The target is a putative DNA-binding protein of the MmcQ/YjbR family from Rhodobacterales.

Target sequence: MARPPFRQPDQPVAIDQRKESPHSPFMSRDRVNQICATFPGAEVSDPWGGGHDAWKVCGKMFASMGSVTPGVSVKTDSIETAQMLIDAGVGTKAKYFHRSWINIPLDGDEEELRHRLTVSYDIVRSGLTKKLQNSLPPRGE

Starting minibinder sequence: QDEIEEMIKELEIYLEELKKTKNPEMTRELIEEFEKLRNNEDTTEDDLDDLFAEIGFFLEFPQ

Structure prediction before any mutation:
């Protein structure tokens, strides 16, 4: 039995409202890279050339995009939060990462993706020493 | 006994996966970092999480 598309947790309203979805995997990846580049002190690393991006703040990874598993892996604040987000259909388990990380599809809701990237950045930044945190501008007041 | 000990056990499992890859230089580097963290009494959960992320990122390359 089909559920109404407007309110389903596994299919946010934004999918049907977009009329055109990006079909190129690199356009969605470009969107993640554009968002991450706005975070203070964020730097991208692709040491193996093409198809892989690791986003870091002061050397600590907060987002990872590889080629084996589609999506972007991001940190959550706990194993319990990660499981709750997986149960809600926001993402899936991020293979090989700590259990507090989830993998979020790139072709899903952009506002959710932006939020998860922001939360991951904030969590990783908050784990830096106070000296390092104070060396960075605020993310956005 | 605490979360750090559990994280170390999980990392050991993933390091065995690293040994099966065709990149011995990166595998050696990640194992060396693991041993450094394991032998340092000041190691934090954030230190171990960063190593998880480096291993996960590397294993997302085609092997």

Every structure and outcome here is a prediction, and none rests on a measurement.

## Variant 1: Glu54 and Phe61

Binder Glu54, salt-bridged to target Lys56, changes to Asp, and binder Phe61, resting against target Trp48 and His52, changes to Ala. The variant ranks lower than the starting design. Neither new residue keeps a stable contact, probably because both are too short to reach the old partners.

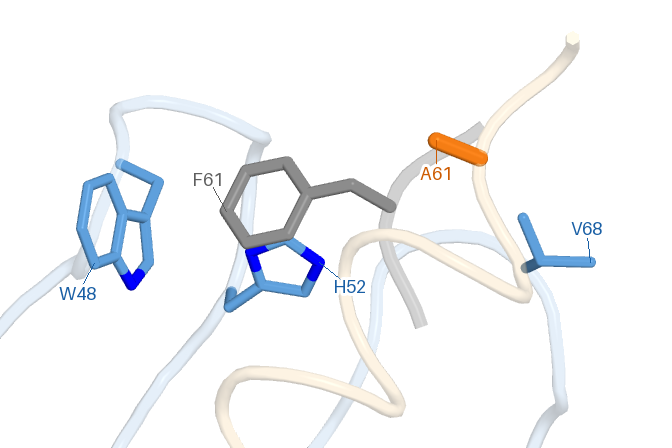
Phe61 to Ala near target Trp48, His52 and Val68, with the old side chain gray, the new one orange and target residues blue. Each close-up shows one of several predicted models, with close polar atoms joined by dashes; only those that persist from model to model count as bonds in the text.

## Variant 2: Tyr14 and Asp49

The binder mutations are Tyr14 to Met and Asp49 to Ala. The tyrosine touches target Tyr96, while the aspartate pairs with target Lys75 and hydrogen-bonds to target Trp101. Predicted binding is greatly reduced. The binder can no longer be placed reliably, so new contacts are unknown, and either mutation could be responsible.

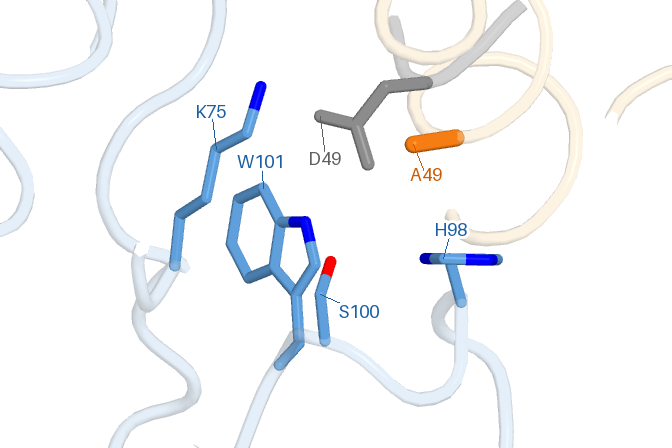
Asp49 to Ala, with target Lys75, His98 and Trp101.

## Variant 3: Phe61

Binder Phe61 to Ala, now alone, removes the ring lying against target Trp48 and His52. Computed binding goes down, and the starting design stays. Alanine only grazes target His52 and Ser67, so in this background the lost aromatic packing seems to go uncompensated.

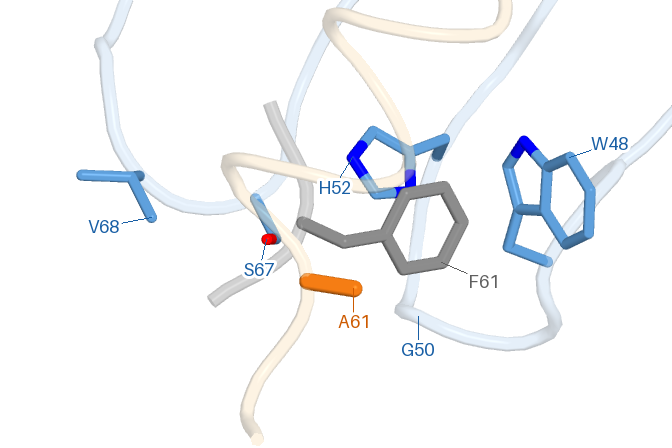
Phe61 to Ala beside target Trp48, His52 and Ser67.

## Variant 4: Glu6

Glu6 to Arg reverses a charge in the binder's first helix, at a position with no lasting target contact. The result is a predicted gain, making this the best design so far. Arg6 sits near target Arg99, a like charge, which does not explain the gain. The effect may be indirect: binder Glu3 replaces binder Glu10 as the salt-bridge partner of that target arginine, and binder Phe58 meets target Trp48.

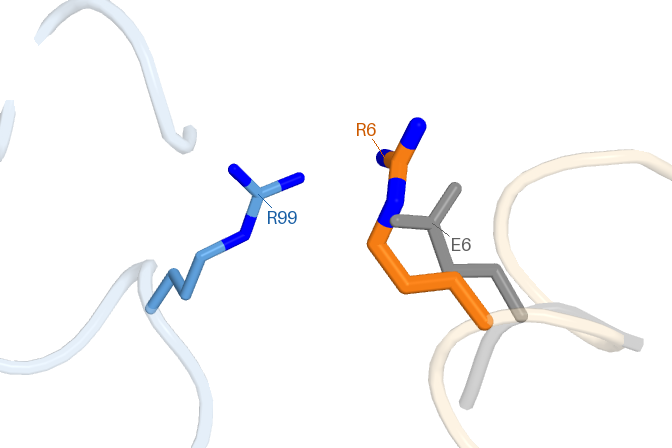
Glu6 to Arg beside target Arg99.

## Variant 5: Glu60 and Pro62

Glu60 to Pro and Pro62 to Tyr alter the end of the binder's third helix and the following loop. The glutamate hydrogen-bonds to target Val68 and Thr69, and the original proline brushes target His52, Ser67 and Val68. The pair is expected to hurt and is dropped. Binder Pro60 leans on target Tyr96, Tyr62 finds no steady partner, and binder Phe61 leaves target Trp48. Moving a rigid proline may reshape this segment unfavorably.

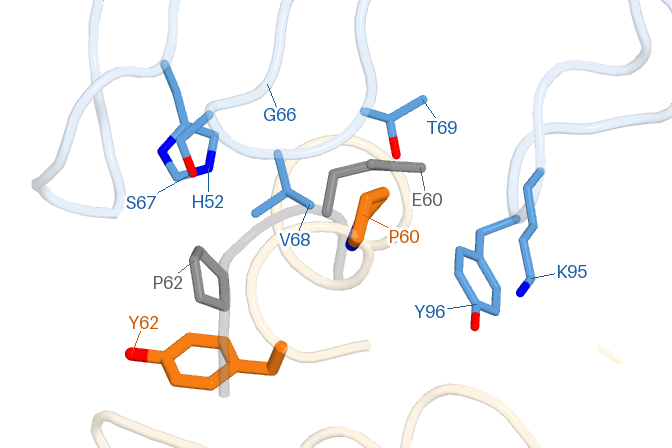
Glu60 to Pro and Pro62 to Tyr, with target His52, Val68, Thr69 and Tyr96.

## Variant 6: Asp50 and Phe61

Binder Asp50, paired with target Lys60, changes to Ser, while binder Phe61, against target Trp48 and His52, again changes to Ala. Predicted binding is improved, and both mutations are kept. Ser50 lightly touches target Gly59 and Lys60. Ala61 now reaches target Trp48 and binder Pro62 covers target His52, perhaps compensating for the missing ring. Variant 3 suggests that the serine supplies the gain, but it is not tested alone and the background has changed.

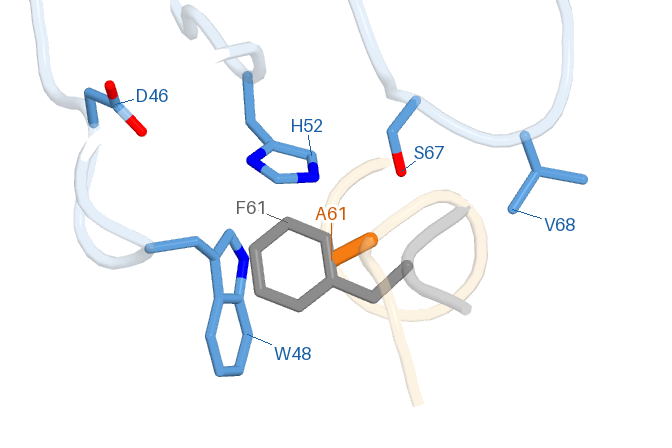
Phe61 to Ala among target Trp48, His52, Ser67 and Val68.

## Variant 7: Glu60

Binder Glu60 to Ile replaces a residue that touches target Tyr96 and hydrogen-bonds to the target loop from Ser67 to Thr69. Predicted binding is essentially unchanged, so glutamate stays. Isoleucine keeps only the tyrosine contact, suggesting that the hydrogen bonds add little or that nonpolar packing can replace them.

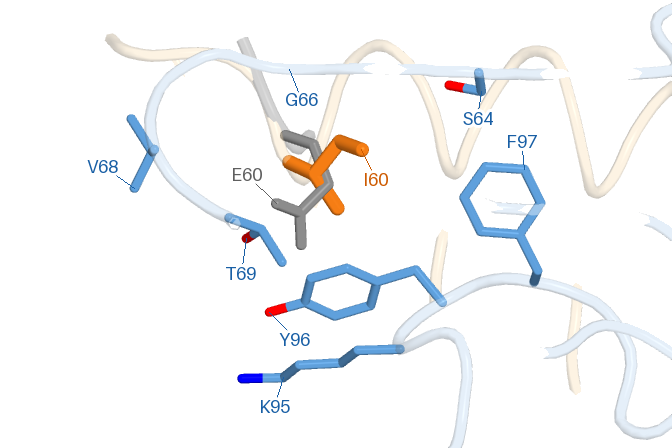
Glu60 to Ile, with target Val68, Thr69 and Tyr96.

## Variant 8: Arg6 and Asp46

Binder Arg6, lying against target Arg99, reverts to Glu, and binder Asp46, in faint contact with target Gly127, changes to Ile. A large predicted loss follows. The binder shifts, with Glu6 making no stable contact and Ile46 just reaching target Lys60. Binder Glu3 loses its bonds to target His98 and Arg99. Undoing the gain of variant 4 probably contributes, though the isoleucine may share responsibility.

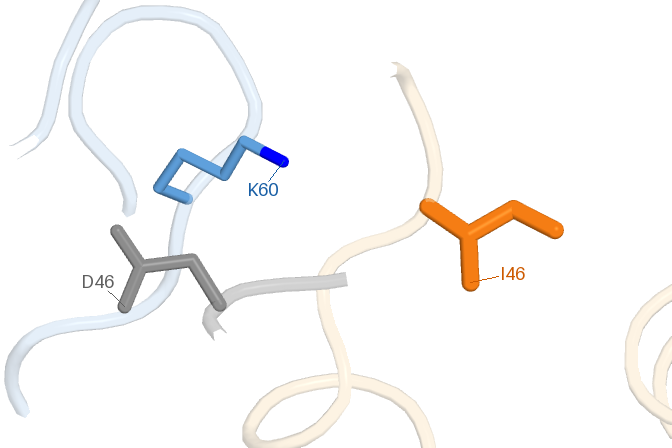
Asp46 to Ile near target Lys60, with the old binder superimposed on the new pose.

## Variant 9: Ser50 and Glu60

This variant combines binder Ser50 to Glu with Glu60 to Met. The serine skims target Gly59 and Lys60, and the old glutamate engages target Ser67 to Thr69 and Tyr96. It ranks about level with the best design so far and is not adopted. Glu50 forms a salt bridge with target Lys60, while Met60 rests on target Thr69 and Tyr96. The effects may each be small, or they may cancel.

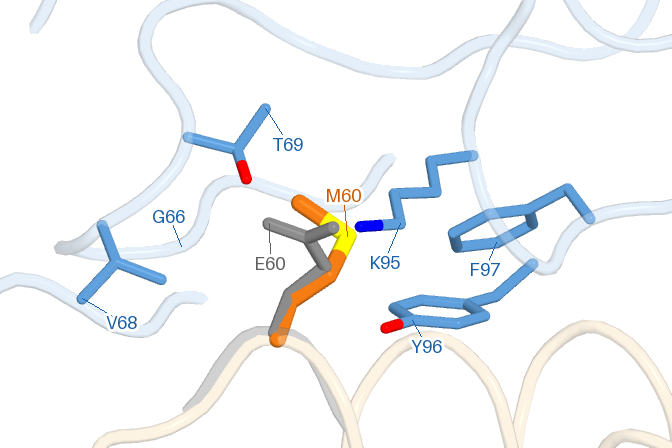
Glu60 to Met beside target Thr69 and Tyr96.

## Variant 10: Met7

Met7 to His changes a residue of the binder's first helix that sits against target His98. Computed binding goes down sharply. His7 keeps that contact and adds a hydrogen bond, but binder Glu10 takes over target His98 and Arg99 from binder Glu3, and binder Asp49 loses its packing with target Trp101. A rigid polar ring apparently disturbs an arrangement that flexible methionine supports.

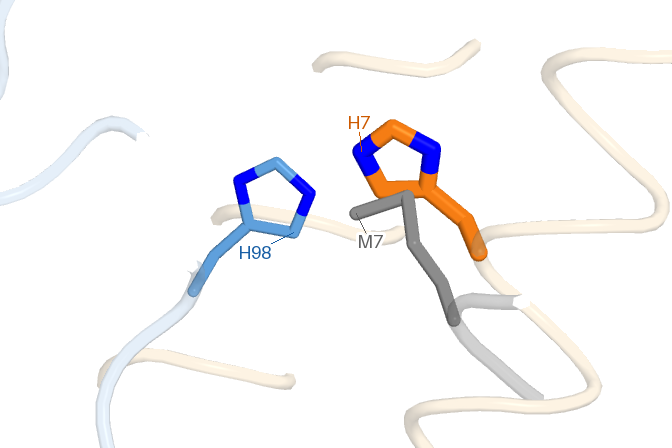
Met7 to His next to target His98.

## Variant 11: Phe57 and Ala61

Binder Phe57, nestled among target Pro47, His52, Asp53, Ala54 and Met61, changes to Met, and binder Ala61, on target Trp48, changes to Leu. The variant ranks lower than the best design so far. Met57 occupies much the same site, and Leu61 touches target Trp48 and His52. Methionine may fit less snugly than a flat ring, although the mutations are not tested separately.

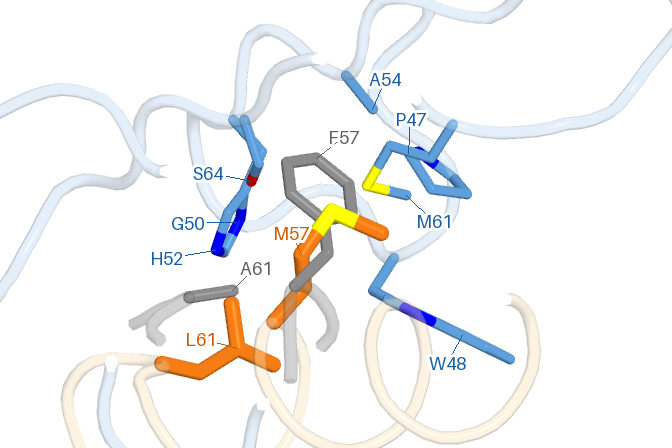
Phe57 to Met and Ala61 to Leu, with target Pro47, Trp48, His52, Ala54 and Met61.

## Variant 12: Phe57 and Leu59

Binder Phe57 to Pro removes the ring from that same site, while binder Leu59 to Tyr alters a contact with target Tyr96. Predicted binding is reduced. Pro57 touches target His52, Met61 and Phe97 but misses Pro47, Asp53 and Ala54. Binder Tyr59 adds a hydrogen bond to target Tyr96. Proline's short reach and tendency to distort helices offer a plausible cause, though the tyrosine may also contribute.

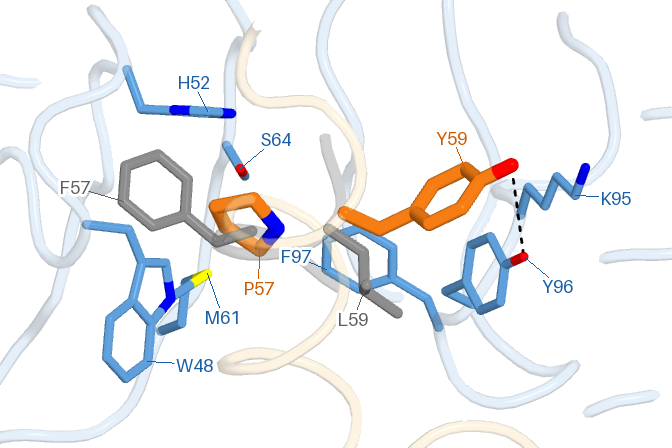
Phe57 to Pro and Leu59 to Tyr, with target His52, Met61, Tyr96 and Phe97.

## Variant 13: Phe52

In the binder's third helix, Phe52 to Gln replaces a ring packed against target Phe97 and His98. The mutation is expected to help and joins the best design so far. Gln52 keeps both contacts and hydrogen-bonds to the backbone of target Tyr96 and Phe97. Its amide probably satisfies polar groups on this loop that a phenyl ring can only cover.

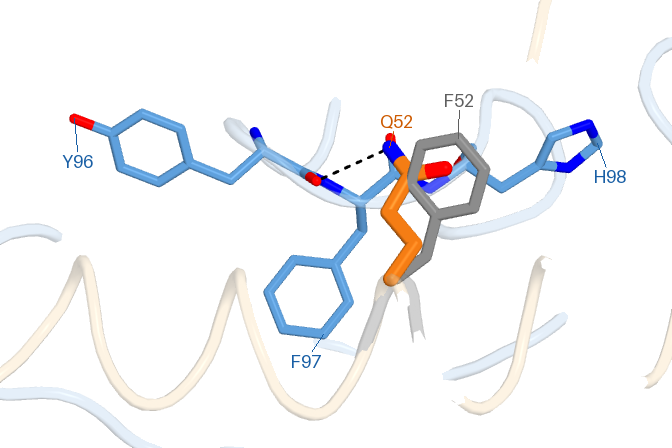
Phe52 to Gln against target Tyr96, Phe97 and His98.

## Variant 14: Leu59 and Ala61

The binder mutations Leu59 to Phe and Ala61 to Gln enlarge residues touching target Tyr96 and Trp48, respectively. Computed binding holds about steady, and neither is retained. Both contacts persist, and Gln61 adds a hydrogen bond to the tryptophan. Losses elsewhere, including a salt bridge from binder Asp46 to target Lys75, may offset any benefit.

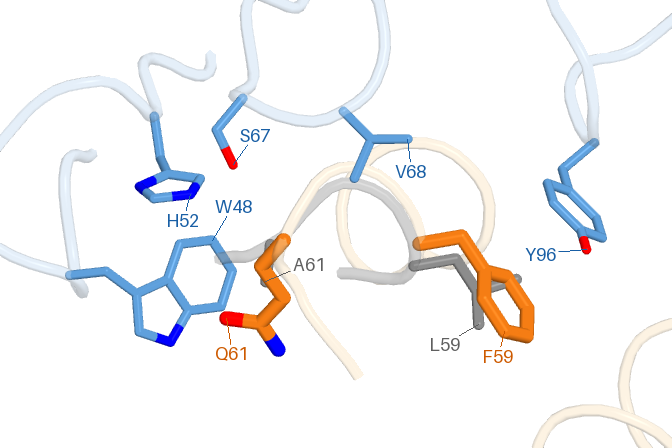
Leu59 to Phe and Ala61 to Gln, with target Trp48, His52 and Tyr96.

## Variant 15: Arg6 and Leu59

Binder Arg6, beside target Arg99, and binder Leu59, beside target Tyr96, both change to Trp. The outcome is a predicted loss. Each keeps its partner, and Trp59 also reaches target Lys95. The contacts lost elsewhere match those in the neutral variant 14, so they do not readily explain the result.

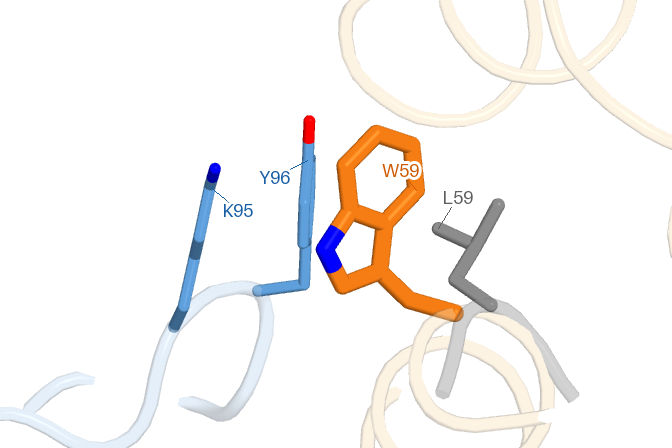
Leu59 to Trp near target Lys95 and Tyr96.

## Variant 16: Phe58 and Ala61

Binder Phe58, against target Pro47 and Trp48, changes to Met, and binder Ala61, on the same tryptophan, changes to Gly. Computed binding goes up, and both are kept. Met58 holds the tryptophan contact, Gly61 only brushes the target, and binder Glu60 settles against target Thr69. Added flexibility may ease the fit, but neither mutation can be credited alone.

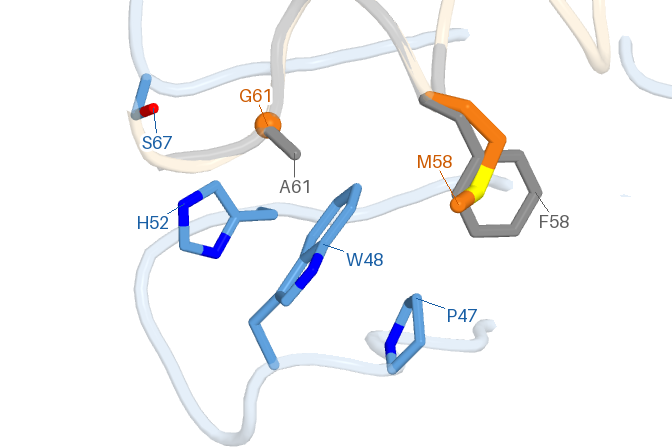
Phe58 to Met and Ala61 to Gly, with target Pro47, Trp48 and His52.

## What this target wants from a binder

Variant 16 is the best overall and ranks far higher than the start. It carries Glu6 to Arg, Asp50 to Ser, Phe52 to Gln, Phe58 to Met and Phe61 to Gly.

Final sequence: QDEIERMIKELEIYLEELKKTKNPEMTRELIEEFEKLRNNEDTTEDDLDSLQAEIGFMLEGPQ

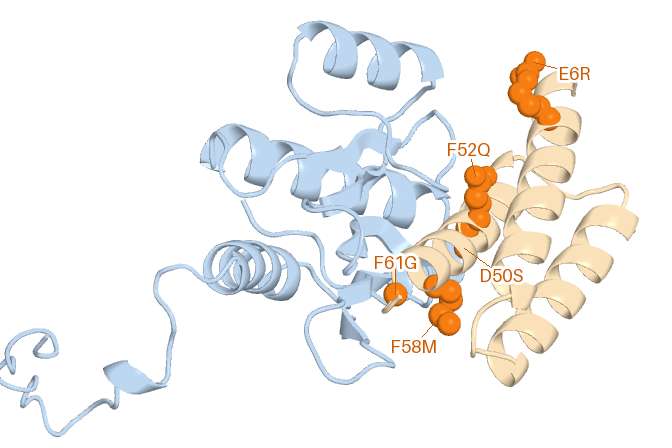
The final complex, with the target pale blue, the binder pale orange and side chains that differ from the start as orange spheres.

The predictions favor a third helix that combines nonpolar packing with well-placed polar groups. Aromatic binder Phe57 sits among target Pro47, Trp48, His52 and Met61, small binder Ala53 fits against target Met61, Phe97 and Trp101, and binder Met58 and Leu59 cover target Trp48 and Tyr96. Acidic binder Asp46 and Asp49 pair with target Lys75, as binder Glu54 does with target Lys56. Support for these choices comes from modelled contacts or paired mutations. A single mutation supports the preference at binder position 52, where an amide that reaches the target backbone outranks a ring.

In the binder's first helix, the predictions favor Arg6 and flexible Met7, with Glu3 engaging target His98 and Arg99 and binder Tyr14 meeting target Tyr96. Binder position 60 tolerates nonpolar side chains, while a small residue at 61 is favored only alongside other changes, here Ser50 or Met58.

The predictions argue against histidine at binder position 7 and against removing Tyr14 and Asp49 together. Variants that replace Phe57, shorten Glu54, put proline in the third helix or pair Glu6 with Ile46 also rank lower, and those with extra bulk at binder position 59 bring no predicted gain.